Mutating an antibody Fv against a stress-response A/B barrel protein

The target was a bacterial stress-response A/B barrel domain-containing protein, or one domain of it: MIRDRHRHHHRRRLHRPVTENNIMIRHIVLFRVIEGTPTERVQEAIDRLEALVDVIPGLHSLKAGIDIGIEGNFNFGLVAELEDRAALEVFSQDPSHMEVAMFILEFRKTTDIAILDLEM

The starting binder was an antibody Fv: VH: EVQLVQSGAEVKKPGSSVKVSCKASGGSFSYSLISWVRQAPGQGLEWMGVIFPLFGTTNYAQKFQGRVTITADESTSTAYMELSSLRSEDTAVYYCARLFFRFPYGTFIVYWGQGTLVTVSS VL: NFMLTQPHSVSESPGKTVTISCTRSSGKIDDYYVQWYQQRPGSAPTTVIYDNNKRPSGVPDRFSGSIDSSSNSASLTISGLKTEDEADYYCQSSKAIWIPYVFGGGTKLTVL

Structure prediction before any mutation:
Amino acid sequence: MIRDRHRHHHRRRLHRPVTENNIMIRHIVLFRVIEGTPTERVQEAIDRLEALVDVIPGLHSLKAGIDIGIEGNFNFGLVAELEDRAALEVFSQDPSHMEVAMFILEFRKTTDIAILDLEM
Amino acid sequence: EVQLVQSGAEVKKPGSSVKVSCKASGGSFSYSLISWVRQAPGQGLEWMGVIFPLFGTTNYAQKFQGRVTITADESTSTAYMELSSLRSEDTAVYYCARLFFRFPYGTFIVYWGQGTLVTVSS
Amino acid sequence: NFMLTQPHSVSESPGKTVTISCTRSSGKIDDYYVQWYQQRPGSAPTTVIYDNNKRPSGVPDRFSGSIDSSSNSASLTISGLKTEDEADYYCQSSKAIWIPYVFGGGTKLTVL
């Protein structure tokens, strides 16, 4: 899944391609659901989120899942890997992604979301 | 410089229909939701419905189901609200309101149109 | 189905502080964002608070919003009251589906 993008210049390798200019982004989102939300609704959201890999440019992977049920935890979440910062911007405004987000908004707590974007 | 400009006041007879326009400027029209809210004289705000132009999807308050139609024309950045079978109690100021969809968080009303007075009198 | 209940009216003197409550009848106030709108006589509403406690550009910081989970309510607080603050104030929140929107009945603020 993870591309090896590390190429090092040595004295002998100064004629090789220089350092890669794309830094991949790992996008992490955690959600809480409204009490009484059927598990099948959450599973549908997970399936639709993971299917976005097939339609959104620069989205290399997206894995989503339901929390194991420890009290106090978020209830479900995702980890996505995007080609670079520009791909993250495309992802955030993509109509297919927005349609899934609107579906999730029907059952998630709108005030309780955590987002973390990491350079890899 | 987001603005919402509505069509002018109208006087209507009972049983007729009215169509109010709301032209939006600034920002992306397709990615904003346009909500319609009315206010009868001396009364509070009453939500009527909303359109999401990107998908053409609408949602109407139950009270207005069957009488209200909300549409959008992306080429002119204009939303419309048509209310049919008018009654005297439909006399109100009708507002459009632009909601930003703040992905993935939700929506909130950011801007209001100036209002359109619709008077229904016999 | 839920309702948002506001006091019908409040009054206070210039320079003082007023708090307007907004109590949700069913479902948790914490689950969805609350907005507050100001409507001066003869004018369209304007947003003074969004997302529970945030101010749009141009709204003075003497306007603040808060949430009280234990009473299932939201509050709009206006400090340093000015005569131009005399208006109707509406809270707004949503159902489990972010549409439809629900407005409170409104609160008339008189500044005497």
């Amino acid at each position: 899944m993870i591309r090896d993008r590390h190429r090092h210049h040595h004295r002998r390798r100064l004629h090789r391609p220089v350092t890669e200019n794309n830094i991949m982004i790992r996008h992490i989102v955690l959600f809480r659901v409204i009490e009484g939300t059927p598990t099948e609704r959450v599973q549908e959201a997970i399936d639709r989120l993971e299917a976005l890999v097939d339609v959104i440019p620069g989205l290399h992977s997206l894995k989503a899942g339901i929390d194991i049920g420890i009290e106090g935890n978020f209830n479900f979440g995702l980890v996505a890997e995007l080609e670079d910062r520009a791909a993250l911007e495309v992802f955030s405004q993509d109509p297919s992604h927005m349609e899934v987000a609107m579906f999730i908004l029907e059952f998630r707590k709108t005030t309780d979301i955590a987002i973390l974007d990491l350079e890899m | 410089e987001v603005q919402l400009v509505q069509s002018g006041a109208e006087v209507k007879k009972p049983g007729s229909s009215v169509k109010v326009s709301c032209k939006a400027s600034g920002g992306s029209f397709s990615y904003s939701l346009i909500s319609w809210v009315r206010q009868a004289p001396g009364q509070g705000l009453e939500w009527m419905g909303v359109i999401f132009p990107l998908f053409g999807t609408t949602n109407y308050a139950q009270k207005f189901q069957g009488r209200v139609t909300i549409t959008a024309d992306e080429s002119t950045s204009t939303a419309y609200m048509e209310l049919s079978s008018l009654r005297s109690e439909d006399t109100a100021v009708y507002y459009c309101a632009r909601l930003f969809f703040r992905f993935p968080y939700g929506t909130f009303i950011v801007y209001w149109g100036q209002g359109t007075l619709v008077t229904v009198s016999s | 189905n839920f309702m948002l209940t506001q006091p019908h009216s409040v009054s206070e003197s210039p320079g003082k502080t007023v708090t307007i409550s907004c109590t949700r009848s069913s479902g948790k106030i914490d689950d969805y964002y609350v907005q507050w709108y100001q409507q001066r006589p003869g004018s369209a509403p304007t947003t003074v608070i969004y997302d529970n406690n945030k101010r749009p550009s141009g709204v003075p910081d003497r306007f603040s919003g808060s949430i009280d989970s234990s009473s299932n309510s939201a509050s709009l607080t206006i400090s340093g009251l000015k005569t131009e603050d005399e208006a109707d104030y509406y809270c707004q929140s949503s159902k489990a589906i972010w549409i439809p929107y629900v407005f409170g009945g409104g609160t008339k603020l008189t500044v005497l």

The site comprised a helical stretch from Ser92 to Glu106, a loop from Arg108 to Thr111, and the strand residues His27, Val29, Ile113 and Ile115. Binder residues are marked heavy or light, and all others belong to the target. Numbering is sequential along each chain and follows no antibody scheme. Every structure and effect on binding was computed, not measured. Each mutant was built on and compared with the baseline, the best design up to that point.

1. Heavy Tyr31Phe was predicted to bind worse. In CDR-H1, the tyrosine had hydrogen-bonded to the Gln93 backbone and rested against Met98. Phenylalanine touched both residues but lacked the hydroxyl, suggesting that the hydrogen bond was useful.

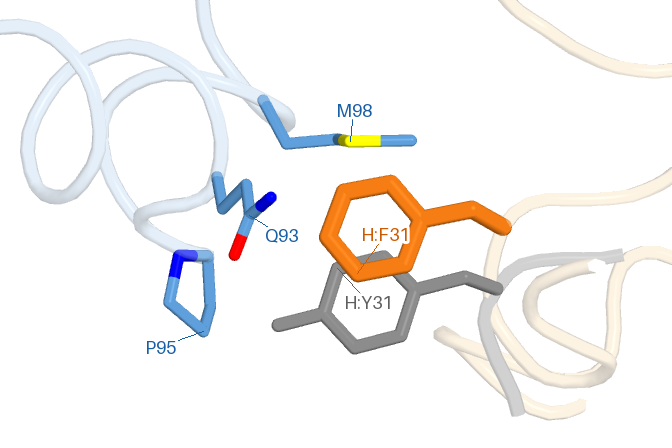
Heavy Tyr31Phe is shown with the old side chain gray, the new one orange, and target Gln93, Pro95 and Met98 blue. The close-ups each come from a single predicted structure, whose polar contacts are dashed; only those that persist from model to model count as bonds in the text.

2. Heavy Phe55Tyr with light Ile97Tyr greatly underperformed in silico. Heavy Phe55 in CDR-H2 had lain against Glu99 and Met102, while light Ile97 in CDR-L3 had no consistent contact. The mutant could not be placed reliably on the target, leaving the cause unclear.

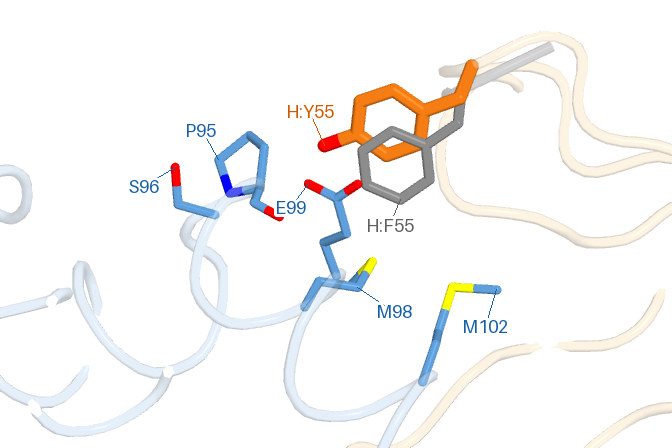
Heavy Phe55Tyr is overlaid on the baseline pose beside target Pro95, Ser96, Met98, Glu99 and Met102.

3. Light Asp30Thr left predicted binding about the same and was not kept. Both residues at this CDR-L1 position hydrogen-bonded to Thr111 through their backbone, which may explain the tolerance.

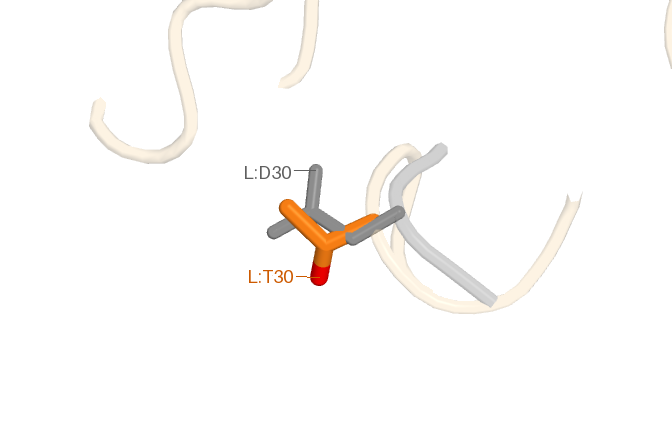
Light Asp30Thr is shown with no target residue near enough to draw.

4. Heavy Phe103Trp with light Ala96Ser was predicted to bind better and became the baseline. In CDR-H3, the phenylalanine had contacted Ser92, His97, Met98 and Ala101. Tryptophan gave up Met98 but hydrogen-bonded to His27 and also reached Phe31, Leu78, Phe91 and Ile104. Light Ala96 had grazed Leu105 and Glu106, and its replacement made no lasting contact. The larger indole probably filled a hydrophobic pocket more fully, although neither mutation was tested alone.

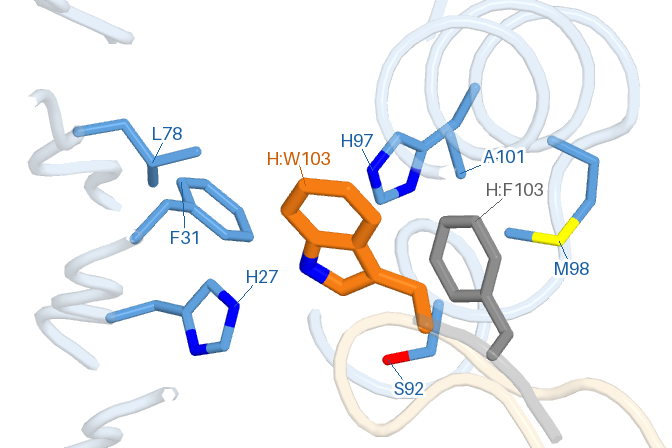
Heavy Phe103Trp is shown among target His27, Phe31, Leu78, Ser92, His97, Met98 and Ala101.

5. Heavy Phe55Trp was expected to hurt binding. It kept the contacts with Met98 and Glu99 and added Met102, but heavy Tyr31 lost its packing against Gln93, as did heavy Leu54 against Met98. The bulkier ring may have unsettled its neighbours.

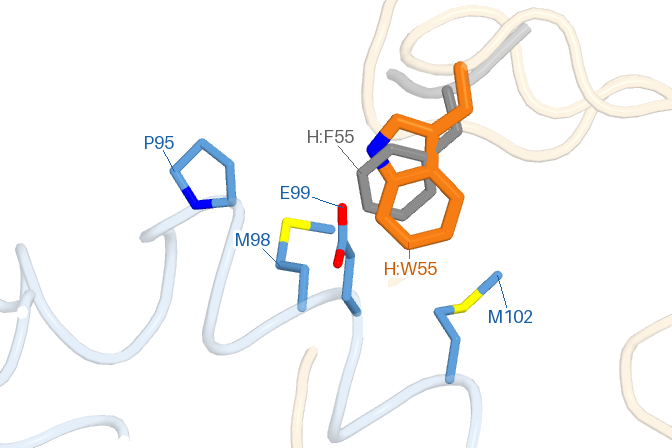
Heavy Phe55Trp is shown beside target Pro95, Met98, Glu99 and Met102.

6. Heavy Tyr31Arg with light Asp31Ser underperformed in silico. Arginine preserved the hydrogen bond to the Gln93 backbone. Serine retained a backbone bond to Thr110 but lost the aspartate's salt bridge to Lys109 and its packing against Ile34 and Lys109. A looser hold on the loop was one possible cause.

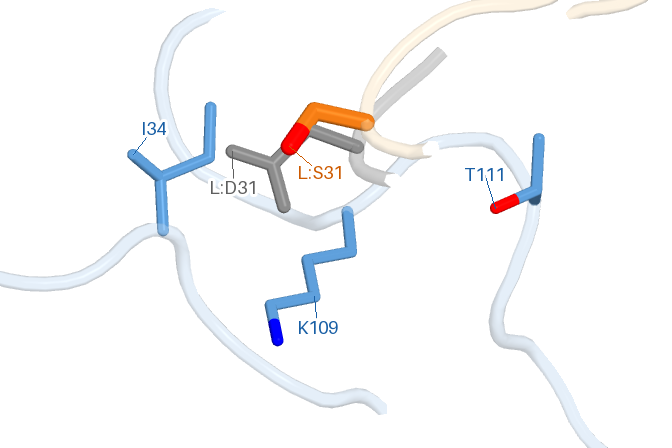
Light Asp31Ser is shown with target Ile34, Lys109 and Thr111.

7. Heavy Tyr31Asn, heavy Tyr105Phe and light Trp98Glu together were predicted to bind far worse. The short asparagine lost the hydrogen bond to Gln93, and glutamate abandoned the tryptophan's contact with Met102. Phenylalanine still lay against Ile115. The two losses seemed the likelier causes, since a carboxylate is a poor partner for methionine and asparagine only brushed the helix.

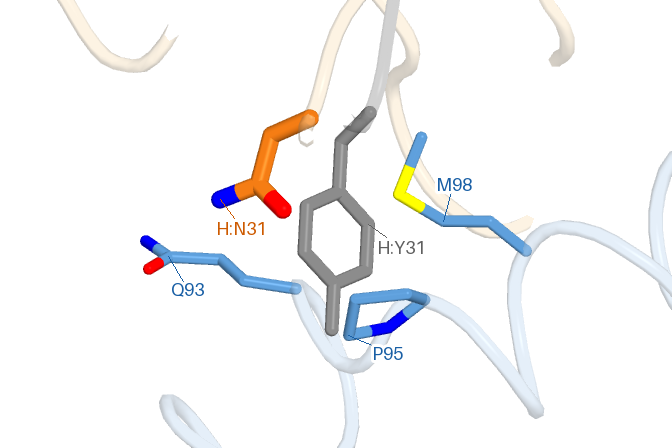
Heavy Tyr31Asn is shown near target Gln93, Pro95 and Met98, with the old binder overlaid on the new pose.

8. Heavy Tyr31Arg, light Tyr32Glu and light Ile97Ser outperformed the baseline in silico, and all were carried forward. Arginine again bonded to the Gln93 backbone. Glutamate replaced packing against Ile34 and Thr110 with a hydrogen bond to Thr110, while serine kept Leu105 and exchanged Met102 for Thr110. Light Asp31 also gained a backbone bond to Thr111. Because the arginine had appeared in mutant 6 too, the contrast pointed to the differing light-chain mutations.

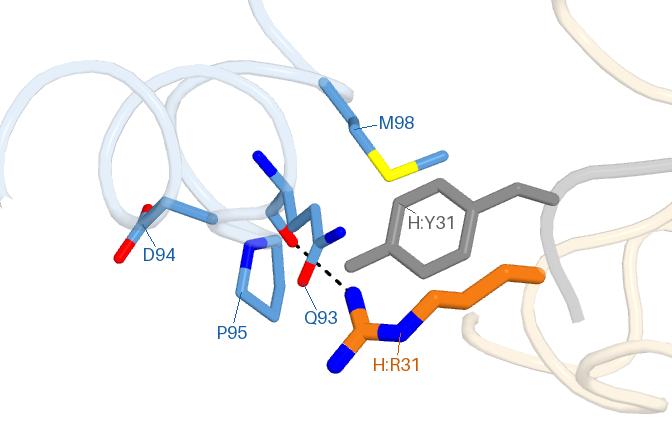
Heavy Tyr31Arg is shown with target Gln93, Asp94, Pro95 and Met98.

9. Heavy Phe55Tyr, now alone, was predicted to bind worse. Phenylalanine had touched Pro95 and Glu99, whereas tyrosine kept only Glu99, and heavy Phe108 lost contact with Met102. The added hydroxyl apparently fitted poorly on this largely nonpolar surface.

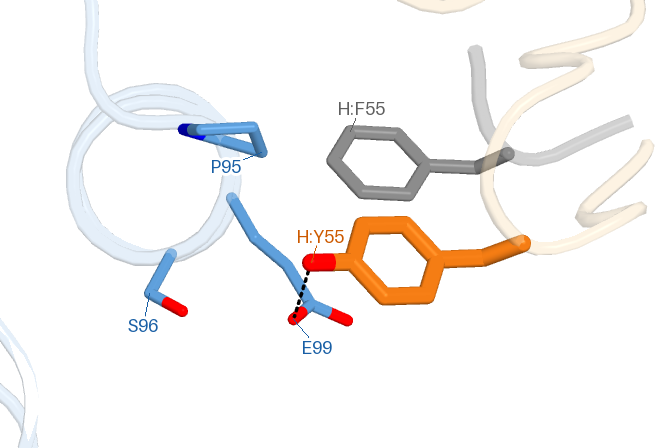
Heavy Phe55Tyr is shown beside target Pro95, Ser96 and Glu99.

10. Heavy Phe55Val, light Asp31Thr and light Tyr33Gly were together expected to hurt binding severely. Heavy Phe55 had rested on the helix, light Asp31 had paired with the backbone of Thr110 and Thr111, and light Tyr33 had covered those threonines. Removing two aromatic rings may have weakened both regions, but no dependable model of the complex emerged.

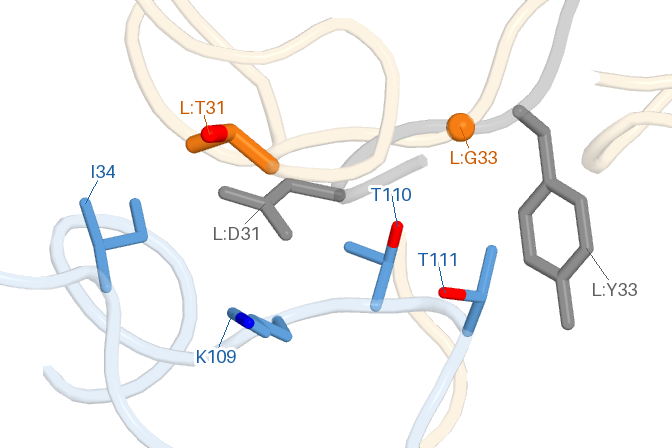
Light Asp31Thr and light Tyr33Gly are shown with target Ile34, Lys109, Thr110 and Thr111.

11. Heavy Phe52Thr was roughly neutral in silico and was not retained. The CDR-H2 ring had contacted Met98 and Met102, while threonine only skimmed Met102. Heavy Phe101 and heavy Phe108 also lost Met102. The contacts did not explain why this cost so little.

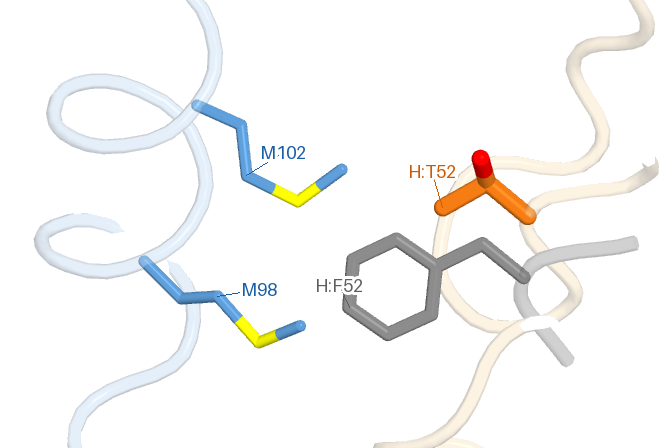
Heavy Phe52Thr is shown with target Met98 and Met102.

12. Heavy Pro104Arg was expected to help binding and entered the baseline. Arginine kept the proline's contact with Ile115 and made a backbone hydrogen bond to Arg108, while heavy Tyr105 lost both of those interactions. Heavy Trp103 gained Val29, and heavy Phe55 gained Met98 and Met102. No salt bridge appeared, so the benefit may have come from CDR-H3 resettling without the rigid proline.

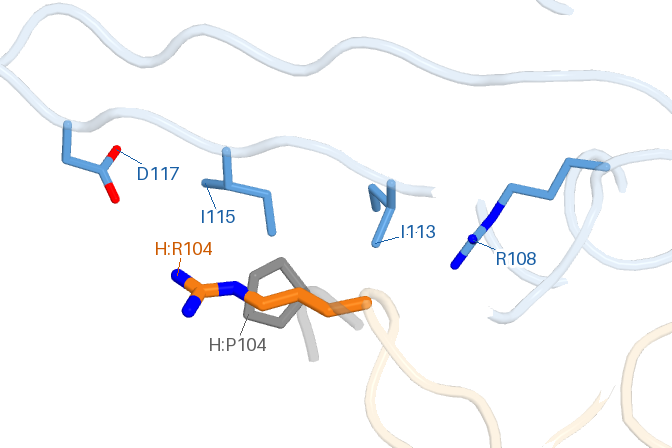
Heavy Pro104Arg is shown with target Arg108, Ile113, Ile115 and Asp117.

13. Heavy Arg31Ser, heavy Phe55Asp and light Asp31Ile underperformed by a wide margin in silico. Serine lost the bond to Gln93, and isoleucine lost the contacts with Lys109 and Thr110. Aspartate replaced broad packing on the helix with a negative charge near Glu99, probably a repulsive pairing. The binder also shifted on the target, and no single cause could be isolated.

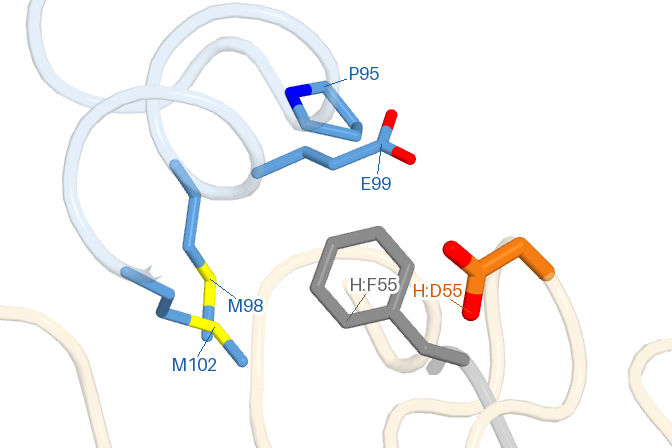
Heavy Phe55Asp is shown beside target Pro95, Met98, Glu99 and Met102.

14. Heavy Phe100Ile was predicted to bind better and was kept. Neither residue at this CDR-H3 position touched the target consistently, so the contacts offered no explanation. An indirect effect on loop shape was possible.

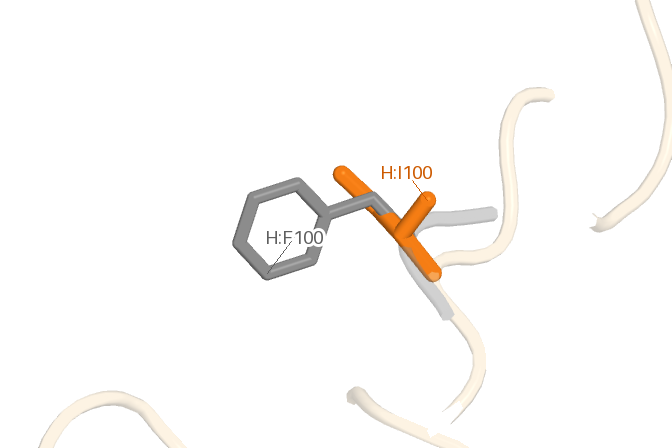
Heavy Phe100Ile is shown with no target residue within drawing range.

15. Heavy Gly56Asp, heavy Thr57Lys and heavy Val110Leu made little difference to predicted binding and were not adopted. None of the original residues had a stable target contact. Only the lysine gained one, a salt bridge to Glu106, while heavy Phe101 lost contact with Ala101.

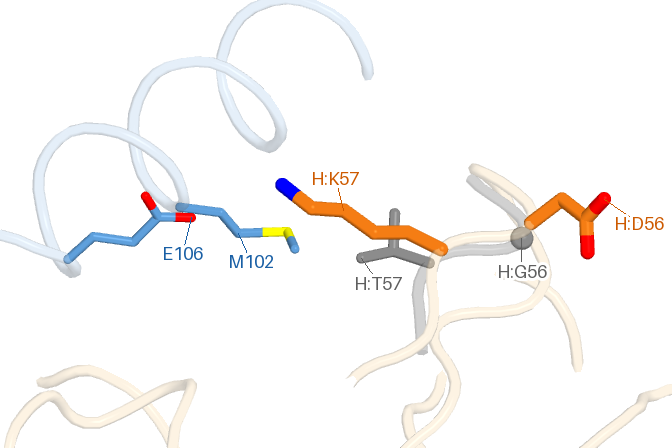
Heavy Thr57Lys and heavy Gly56Asp are shown with target Met102 and Glu106.

16. Heavy Thr57Lys with light Ser94Thr was predicted to bind much worse. This time the lysine paired with Glu99, and heavy Arg104 with Asp117, but heavy Phe55 lost Met98 and Met102. Light position 94 made no regular contact before or after. Lost packing may have outweighed the new salt bridges, though an indirect effect of light Thr94 could not be excluded.

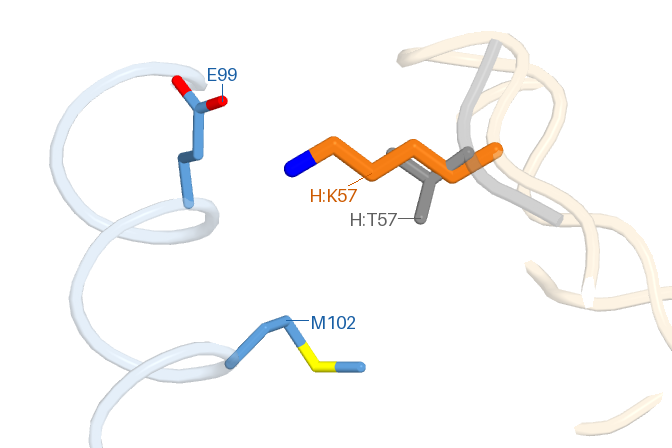
Heavy Thr57Lys is shown with target Glu99 and Met102.

The best design was mutant 14, predicted to bind far better than the starting Fv through a confidently modelled interface. It carried Tyr31Arg, Phe100Ile, Phe103Trp and Pro104Arg in the heavy chain, and Tyr32Glu, Ala96Ser and Ile97Ser in the light chain.

Its sequence was: VH: EVQLVQSGAEVKKPGSSVKVSCKASGGSFSRSLISWVRQAPGQGLEWMGVIFPLFGTTNYAQKFQGRVTITADESTSTAYMELSSLRSEDTAVYYCARLIFRWRYGTFIVYWGQGTLVTVSS VL: NFMLTQPHSVSESPGKTVTISCTRSSGKIDDEYVQWYQQRPGSAPTTVIYDNNKRPSGVPDRFSGSIDSSSNSASLTISGLKTEDEADYYCQSSKSSWIPYVFGGGTKLTVL

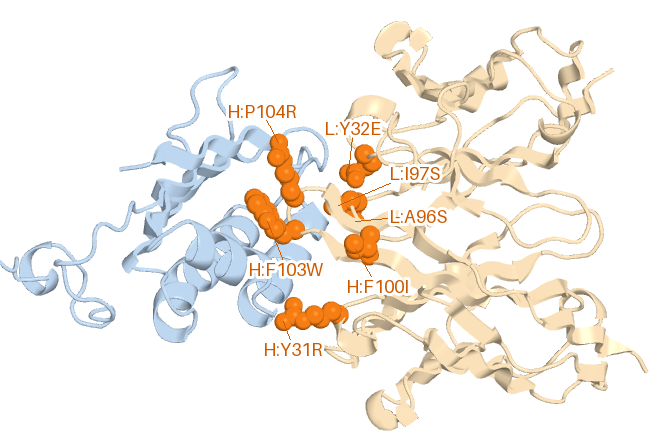
The final complex is shown with the target pale blue, the binder pale orange, and side chains changed from the start as orange spheres.

For this target, the predictions favored aromatic side chains along the helix and in the adjoining pocket. Heavy Trp103 sat among His27, Val29, Ser92, His97 and Ile115, while heavy Phe55, heavy Phe101 and light Trp98 covered the surface around Met98, Met102 and Leu105. Within CDR-H3, single mutations supported arginine at heavy 104 and isoleucine at heavy 100.

Around this core, the favored designs had a long hydrogen-bond donor, tyrosine or arginine, at heavy 31 to reach the Gln93 backbone. Light Asp31 and light Tyr33 held the Lys109 to Thr111 loop, joined by polar side chains at light 32 and light 97 that were tested only in combination.

The predictions argued against replacing heavy Phe55, even with another aromatic residue. Combinations that shortened heavy 31, removed light Asp31 or put a charge at light 98 also fared poorly, and mutants with a salt bridge from heavy 57 brought no predicted gain.